The target is an ankyrin repeat domain-containing protein from Flavobacterium.

Target sequence: MGGDWKDMFQGVKNNDLDLVKYYIKIGVDLNYQHPEYFTSVLVESIRMNNLEMMILLLQNGALPDVKEVYSNKVPITIALENKNYQAVAILNQYMEI

Starting binder, a minibinder of 80 residues: SLTKIIKIFGKGIAKIMKIAEEGDGEDLEKEVEKIFDSTEAEVKEVAKEDDDDDEEEVKKRIKSFKSAAKYLVEEAKKKS

Every structure and every outcome below is a prediction model's view of the interface, not a laboratory measurement.

The first mutant is L2→E, made in the starting design. That design is the first parent, meaning the best so far, against which each mutant is compared. L2 sits near the start of the binder's helix 1 and makes only a slight contact with the target's Y94. The mutation is predicted to diminish binding, so the parent stays. The model gives no dependable placement for E2, so its new contacts cannot be read. One inference is that this spot suits leucine's compact, greasy shape, though so slight a contact explains little by itself.

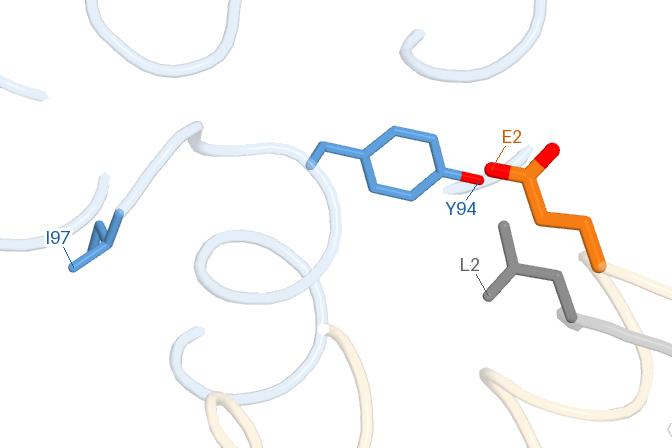
Close-up of L2→E beside the target's Y94 and I97, with the old side chain in gray, the new one in orange and the target's residues in blue. Each close-up shows one of several predicted models, with close polar atoms joined by dashes; a bond that most other predictions lack is treated as absent in the text.

Next comes F65→T, in the binder's helix 3. F65 lightly touches the target's N92 and Q93. The mutant ranks worse than the parent and is dropped. Again the predicted pose is too uncertain to say what T65 touches. Threonine is much smaller than phenylalanine and has no aromatic ring, so lost surface over N92 and Q93 is a reasonable guess at the cause.

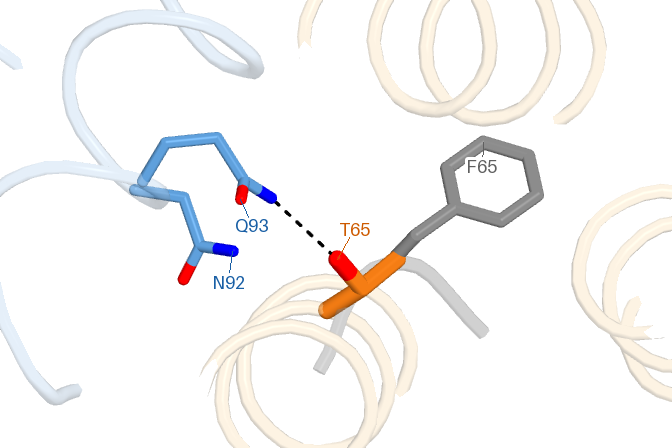
Close-up of F65→T, with the target's N92 and Q93.

The next mutant carries two mutations in helix 1, T3→N/A14→P. In the parent, T3 packs against the target's I55, and A14 has a marginal contact with Y85. Together the changes are predicted to be damaging, and the parent is kept. Neither new residue has a trustworthy position. Proline fits poorly inside a helix, which makes A14→P a natural suspect, but the pair was not separated, so the blame cannot be assigned.

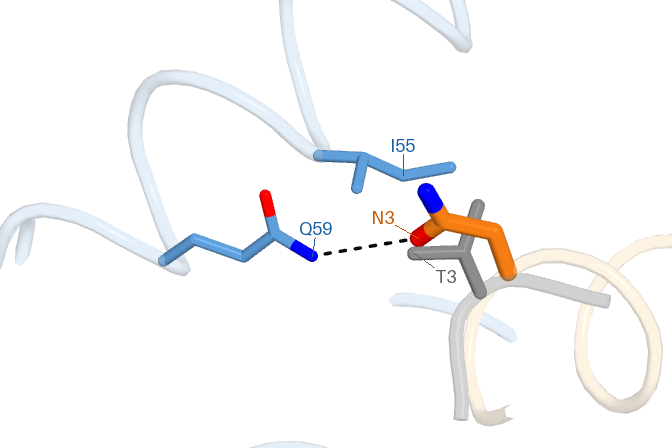
Close-up of T3→N, with the target's I55 and Q59.

I13→Y changes the middle of helix 1. I13 packs on the target's Y85 and A89. This mutant is predicted to boost binding, and it becomes the new parent. Y13 keeps both of those contacts, adds packing on V88 and forms a hydrogen bond to N92. Elsewhere, the binder's S64 loses its hydrogen bond to E96. Tyrosine probably suits this spot because it joins a broad aromatic ring, good for packing, with a polar group that can hydrogen-bond.

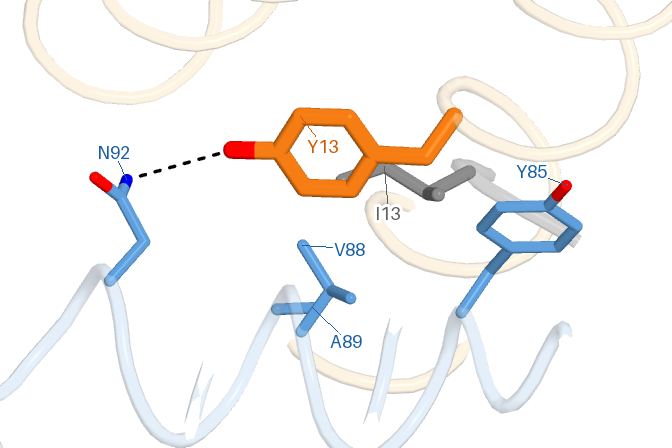
Close-up of I13→Y, with the target's Y85, V88, A89 and N92.

A68→N lies in helix 3, where A68 just grazes the target's N92. In the Y13 parent, the mutant is less likely to bind, by the model, and is not carried forward. Yet N68 packs more fully on N92 than alanine did, so the contact list alone does not account for the drop. What it lacks is a hydrogen bond: a polar side chain may be pressed against the target without that compensation.

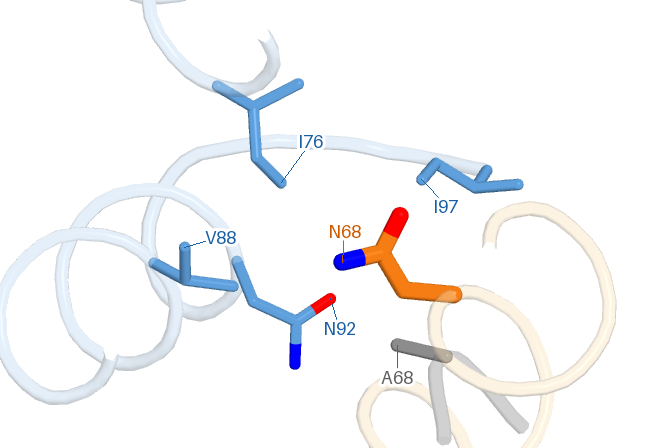
Close-up of A68→N, with the target's I76, V88, N92 and I97.

L2→R returns to the start of helix 1, where L2 still has its slight contact with the target's Y94. The mutant ranks far worse, and the parent stands. R2 cannot be placed with confidence. Arginine is long and charged where leucine is compact and greasy, so the same inference about shape and character holds.

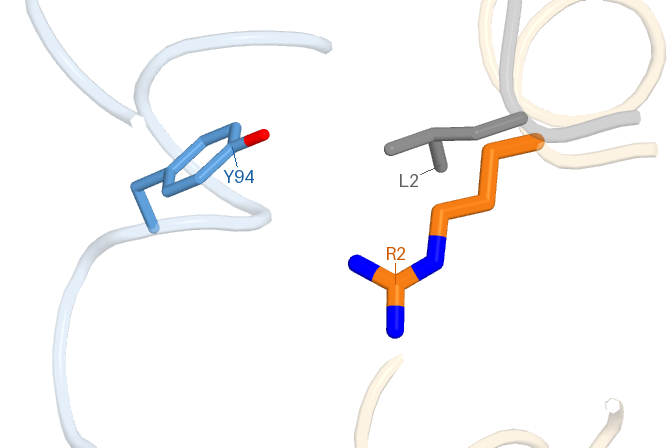
Close-up of L2→R, with the target's Y94.

T3→L/Y13→R is another pair in helix 1. T3 no longer has a steady contact with the target in this parent, whereas Y13 packs on Y85, V88 and A89 and hydrogen-bonds to N92. The pair is predicted to be severely damaging and is rejected. No reliable contacts can be assigned to L3 or R13. Replacing the aromatic ring with a charged chain is the likelier problem, since Y13 had far more to lose, but the two mutations were never tried apart.

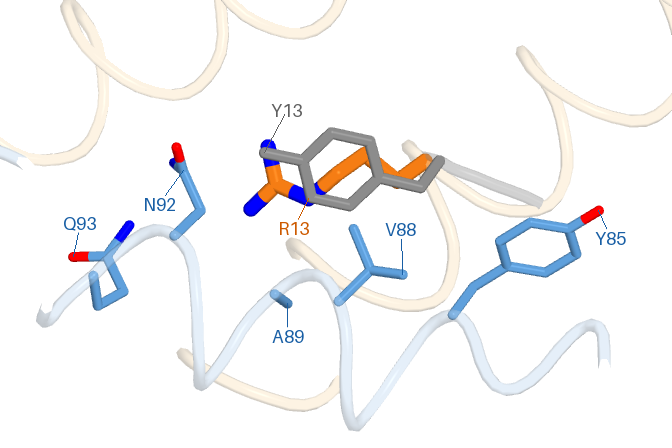
Close-up of Y13→R laid onto the earlier design's pose, with the target's Y85, V88, A89, N92 and Q93.

L2→M keeps position 2 greasy and uncharged. The old residue is the same L2, brushing the target's Y94. Even so, the model expects a large loss of binding, and the parent remains. M2 has no well-defined pose. Charge cannot be the explanation this time. Methionine is longer and more flexible than leucine, so shape may matter here as well as greasiness.

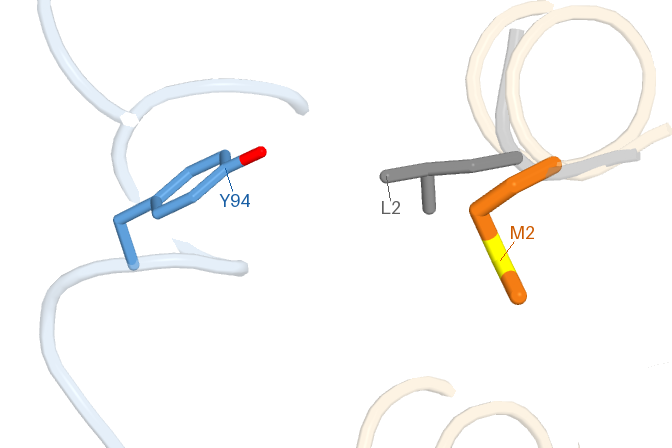
Close-up of L2→M laid onto the earlier design's pose, with the target's Y94.

K60→H is at the start of helix 3's contact region. K60 has no steady contact with the target in this parent. The mutant nevertheless ranks far below the parent and is set aside. The placement of H60 is unreliable, and with no contact to lose, the contacts do not explain the size of the drop.

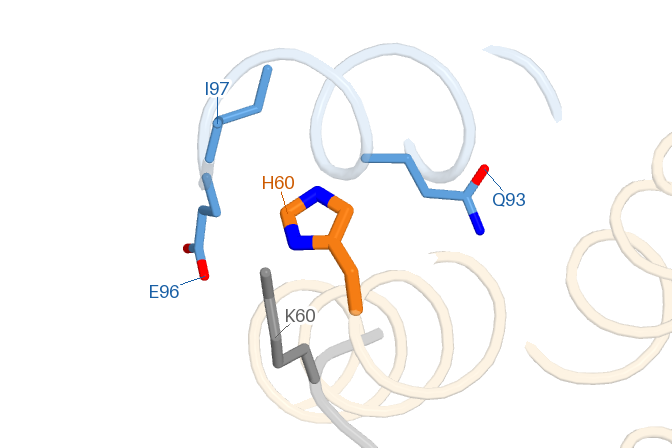
Close-up of K60→H, with the target's Q93, E96 and I97.

A14→I/F65→A alters both contacting helices. In helix 1, A14 packs on the target's Y85; in helix 3, F65 lightly touches N92. The mutant is predicted to be much less favorable, so the parent is unchanged. Neither replacement is confidently positioned. One residue grows and the other shrinks, so crowding near Y85 and lost surface near N92 are both possible causes, and this mutant cannot tell them apart.

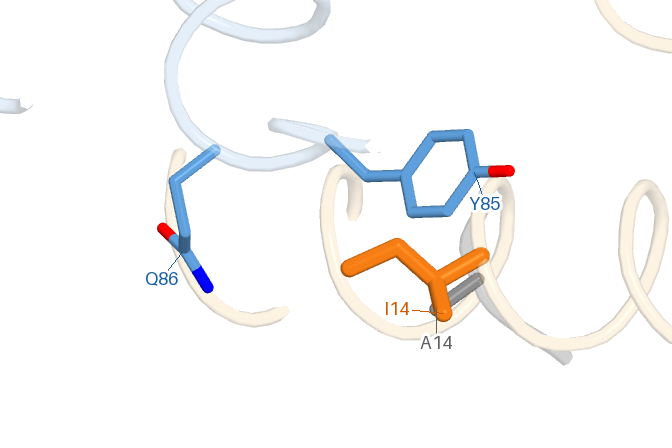
Close-up of A14→I laid onto the earlier design's pose, with the target's Y85 and Q86.

G10→A/S64→I also touches both helices. G10, in helix 1, lightly contacts the target's Y85, Q86 and A89. S64, in helix 3, hydrogen-bonds to N92 through both its side chain and its backbone. The pair is predicted to be advantageous and becomes the new parent. A10 now packs on Y85 and Q86, while I64 packs on N92, M95 and I97.

The whole pose shifts as well. The binder's K60 now packs on I97, and R61 gains hydrogen bonds with N92, one from its backbone and one from its side chain to N92's backbone. In exchange, Y13 loses its hydrogen bond to N92, and R61 loses one to Q93. The added greasy surface probably suits M95 and I97, but the two mutations share the credit.

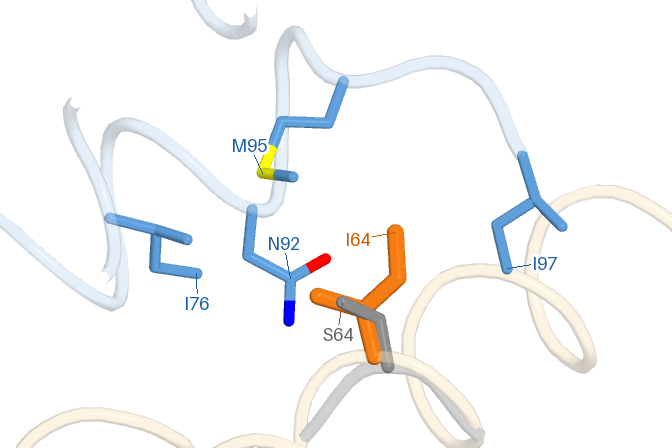
Close-up of S64→I, with the old binder laid onto the new pose and the target's I76, N92, M95 and I97.

K60→N/R61→K changes two neighbors in helix 3. In the new parent, K60 packs on the target's E96 and I97. R61 packs on N92 and Q93, its side chain hydrogen-bonds to the backbone of N92 and M95, and its own backbone bonds to N92. The double mutant ranks far worse and is discarded. Neither new side chain has a dependable pose. Lysine keeps arginine's positive charge but can make fewer hydrogen bonds, which may matter at position 61; the share due to K60→N is unknown.

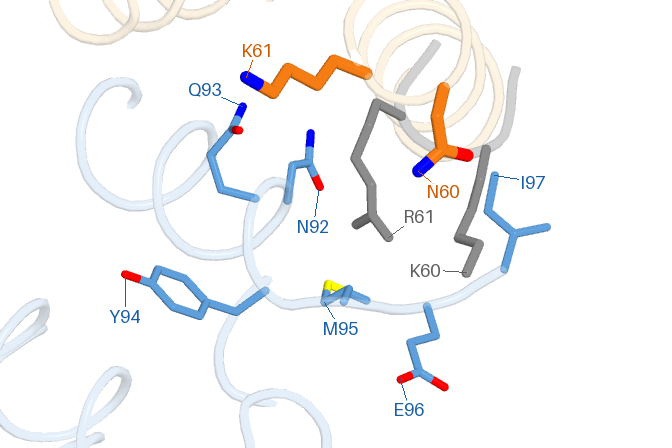
Close-up of K60→N/R61→K, with the target's N92, Q93, Y94, M95, E96 and I97.

A68→N comes up again, now in the parent that carries A10 and I64. Here A68 packs on the target's L80. This time the mutation is predicted to improve binding, and the mutant is the new parent. N68 packs on I76 and M95 and forms a hydrogen bond to N92.

Around it, Y13 regains its hydrogen bond to N92, M17 packs on L80 and I64 reaches E96. There are losses too: R61 gives up its backbone hydrogen bond to N92 and its packing there, and Y71 no longer packs on L80. The likely difference from the earlier attempt is that the polar side chain now has a hydrogen-bonding partner. The same mutation can thus fare differently in a different parent.

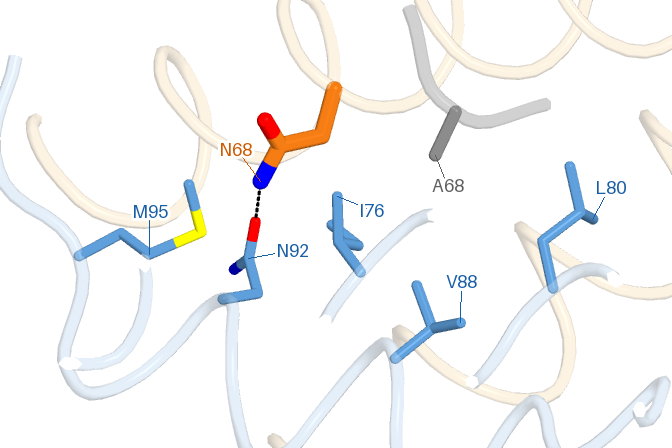
Close-up of A68→N, with the target's I76, L80, V88, N92 and M95.

E21→M/R61→M replaces two charged residues with greasy ones. E21, toward the end of helix 1, forms a salt bridge with the target's K83. R61, in helix 3, packs on Q93, and its side chain hydrogen-bonds to the backbone of N92, Q93 and M95. The mutant is predicted to be strongly damaging, and the parent holds. The new contacts are not resolved. Methionine can supply neither the charge for K83 nor R61's hydrogen bonds, so either loss could contribute.

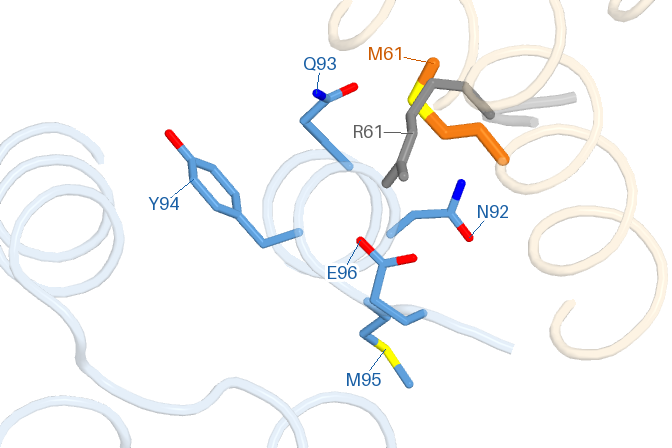
Close-up of R61→M, with the target's N92, Q93, Y94, M95 and E96.

R61→D tests position 61 alone, starting from the same R61 contacts. The model again predicts a sharp fall in binding, and the parent is retained. D61 is not reliably placed. Aspartate is short and negatively charged, so it likely cannot replace arginine's reach or its hydrogen bonds, and it would sit in the neighborhood of the target's negative E96.

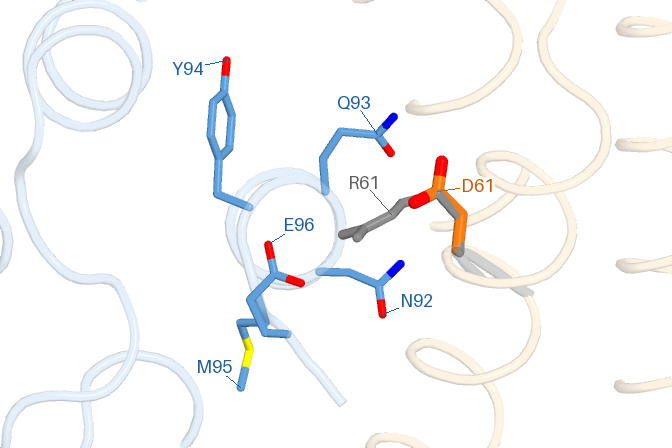
Close-up of R61→D laid onto the earlier design's pose, with the target's N92, Q93, Y94, M95 and E96.

Y71→W swaps one aromatic residue for another in helix 3. Y71 packs on the target's I76 and hydrogen-bonds to T77. The mutant ranks far worse, leaving the parent in place. W71 keeps only a slight contact with T77, and the neighboring L72 loses its packing on I76. The larger tryptophan probably fits this spot poorly, so aromaticity alone is not enough.

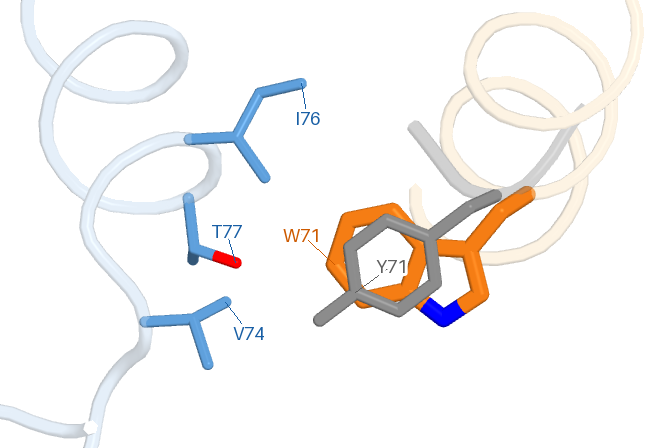
Close-up of Y71→W, with the target's V74, I76 and T77.

I5→V trims a residue in helix 1 that has no steady contact with the target. The mutant is more likely to bind, by the model, and becomes the parent. V5 makes a faint contact with Q93. R61 regains its backbone hydrogen bond to N92, while I6 loses its packing on A89. These changes are small and mixed, so they do not clearly explain the gain.

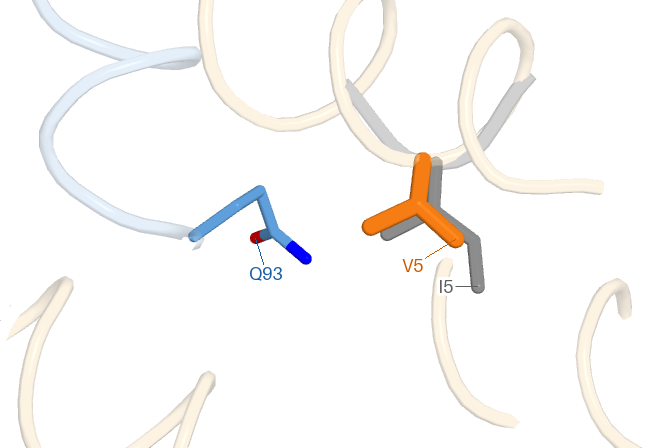
Close-up of I5→V, with the target's Q93.

E40→V is in helix 2, where E40 has no steady contact with the target. The mutation is predicted to diminish binding, and it is not kept. V40 has no steady contact either, so the interface offers no explanation.

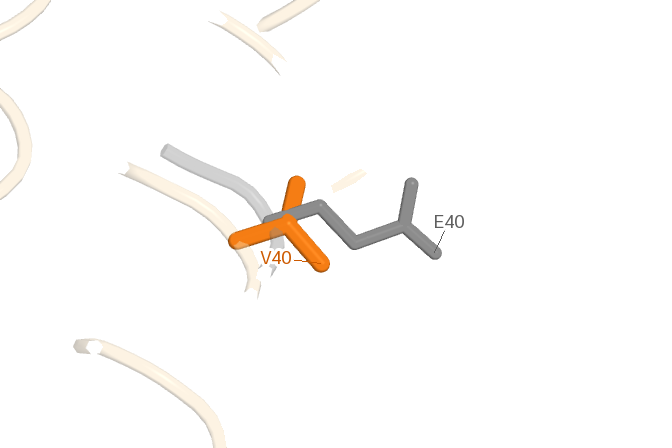
Close-up of E40→V, with no target residue close enough to be drawn.

The overall best is therefore the I5→V mutant, which combines I13→Y, G10→A, S64→I, A68→N and I5→V. It ranks far better than the starting design, and its modelled interface is confident.

Final binder: SLTKVIKIFAKGYAKIMKIAEEGDGEDLEKEVEKIFDSTEAEVKEVAKEDDDDDEEEVKKRIKIFKSNAKYLVEEAKKKS

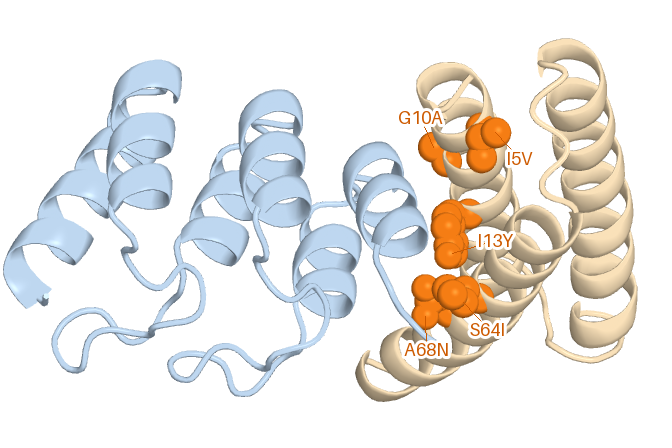
The whole final complex, with the target in pale blue, the binder in pale orange and the side chains that differ from the start as orange spheres.

What does this target want from a binder? The predictions favor two helices that share the work, with the target's N92 and Q93 at the center.

On helix 1, position 13 favors tyrosine, which packs on Y85, V88 and A89 and bonds to N92. Position 2 favors leucine: glutamate, arginine and methionine each rank worse. Small alanines at 10 and 14 lie against Y85, although the evidence for both comes from paired mutations. I6, F9 and M17 supply greasy contacts and were never varied. E21 pairs its charge with K83, and its loss was tested only alongside that of R61.

On helix 3, R61 looks hardest to replace. Aspartate fails there alone, and lysine and methionine fail in pairs, which fits a need for arginine's hydrogen bonds to the target's backbone. Position 64 appears to favor a greasy residue against M95 and I97, with the credit shared with G10→A. Position 68 favors asparagine once it can bond to N92. Position 71 favors tyrosine over tryptophan, and 65 favors phenylalanine over threonine. K60, which ends up in a salt bridge with E96, is best left as lysine.

The predictions advise against removing R61, enlarging Y71 or altering L2. They also suggest retrying a rejected mutation after the pose shifts, and caution at positions far from the interface, where E40→V ranks worse for no visible reason.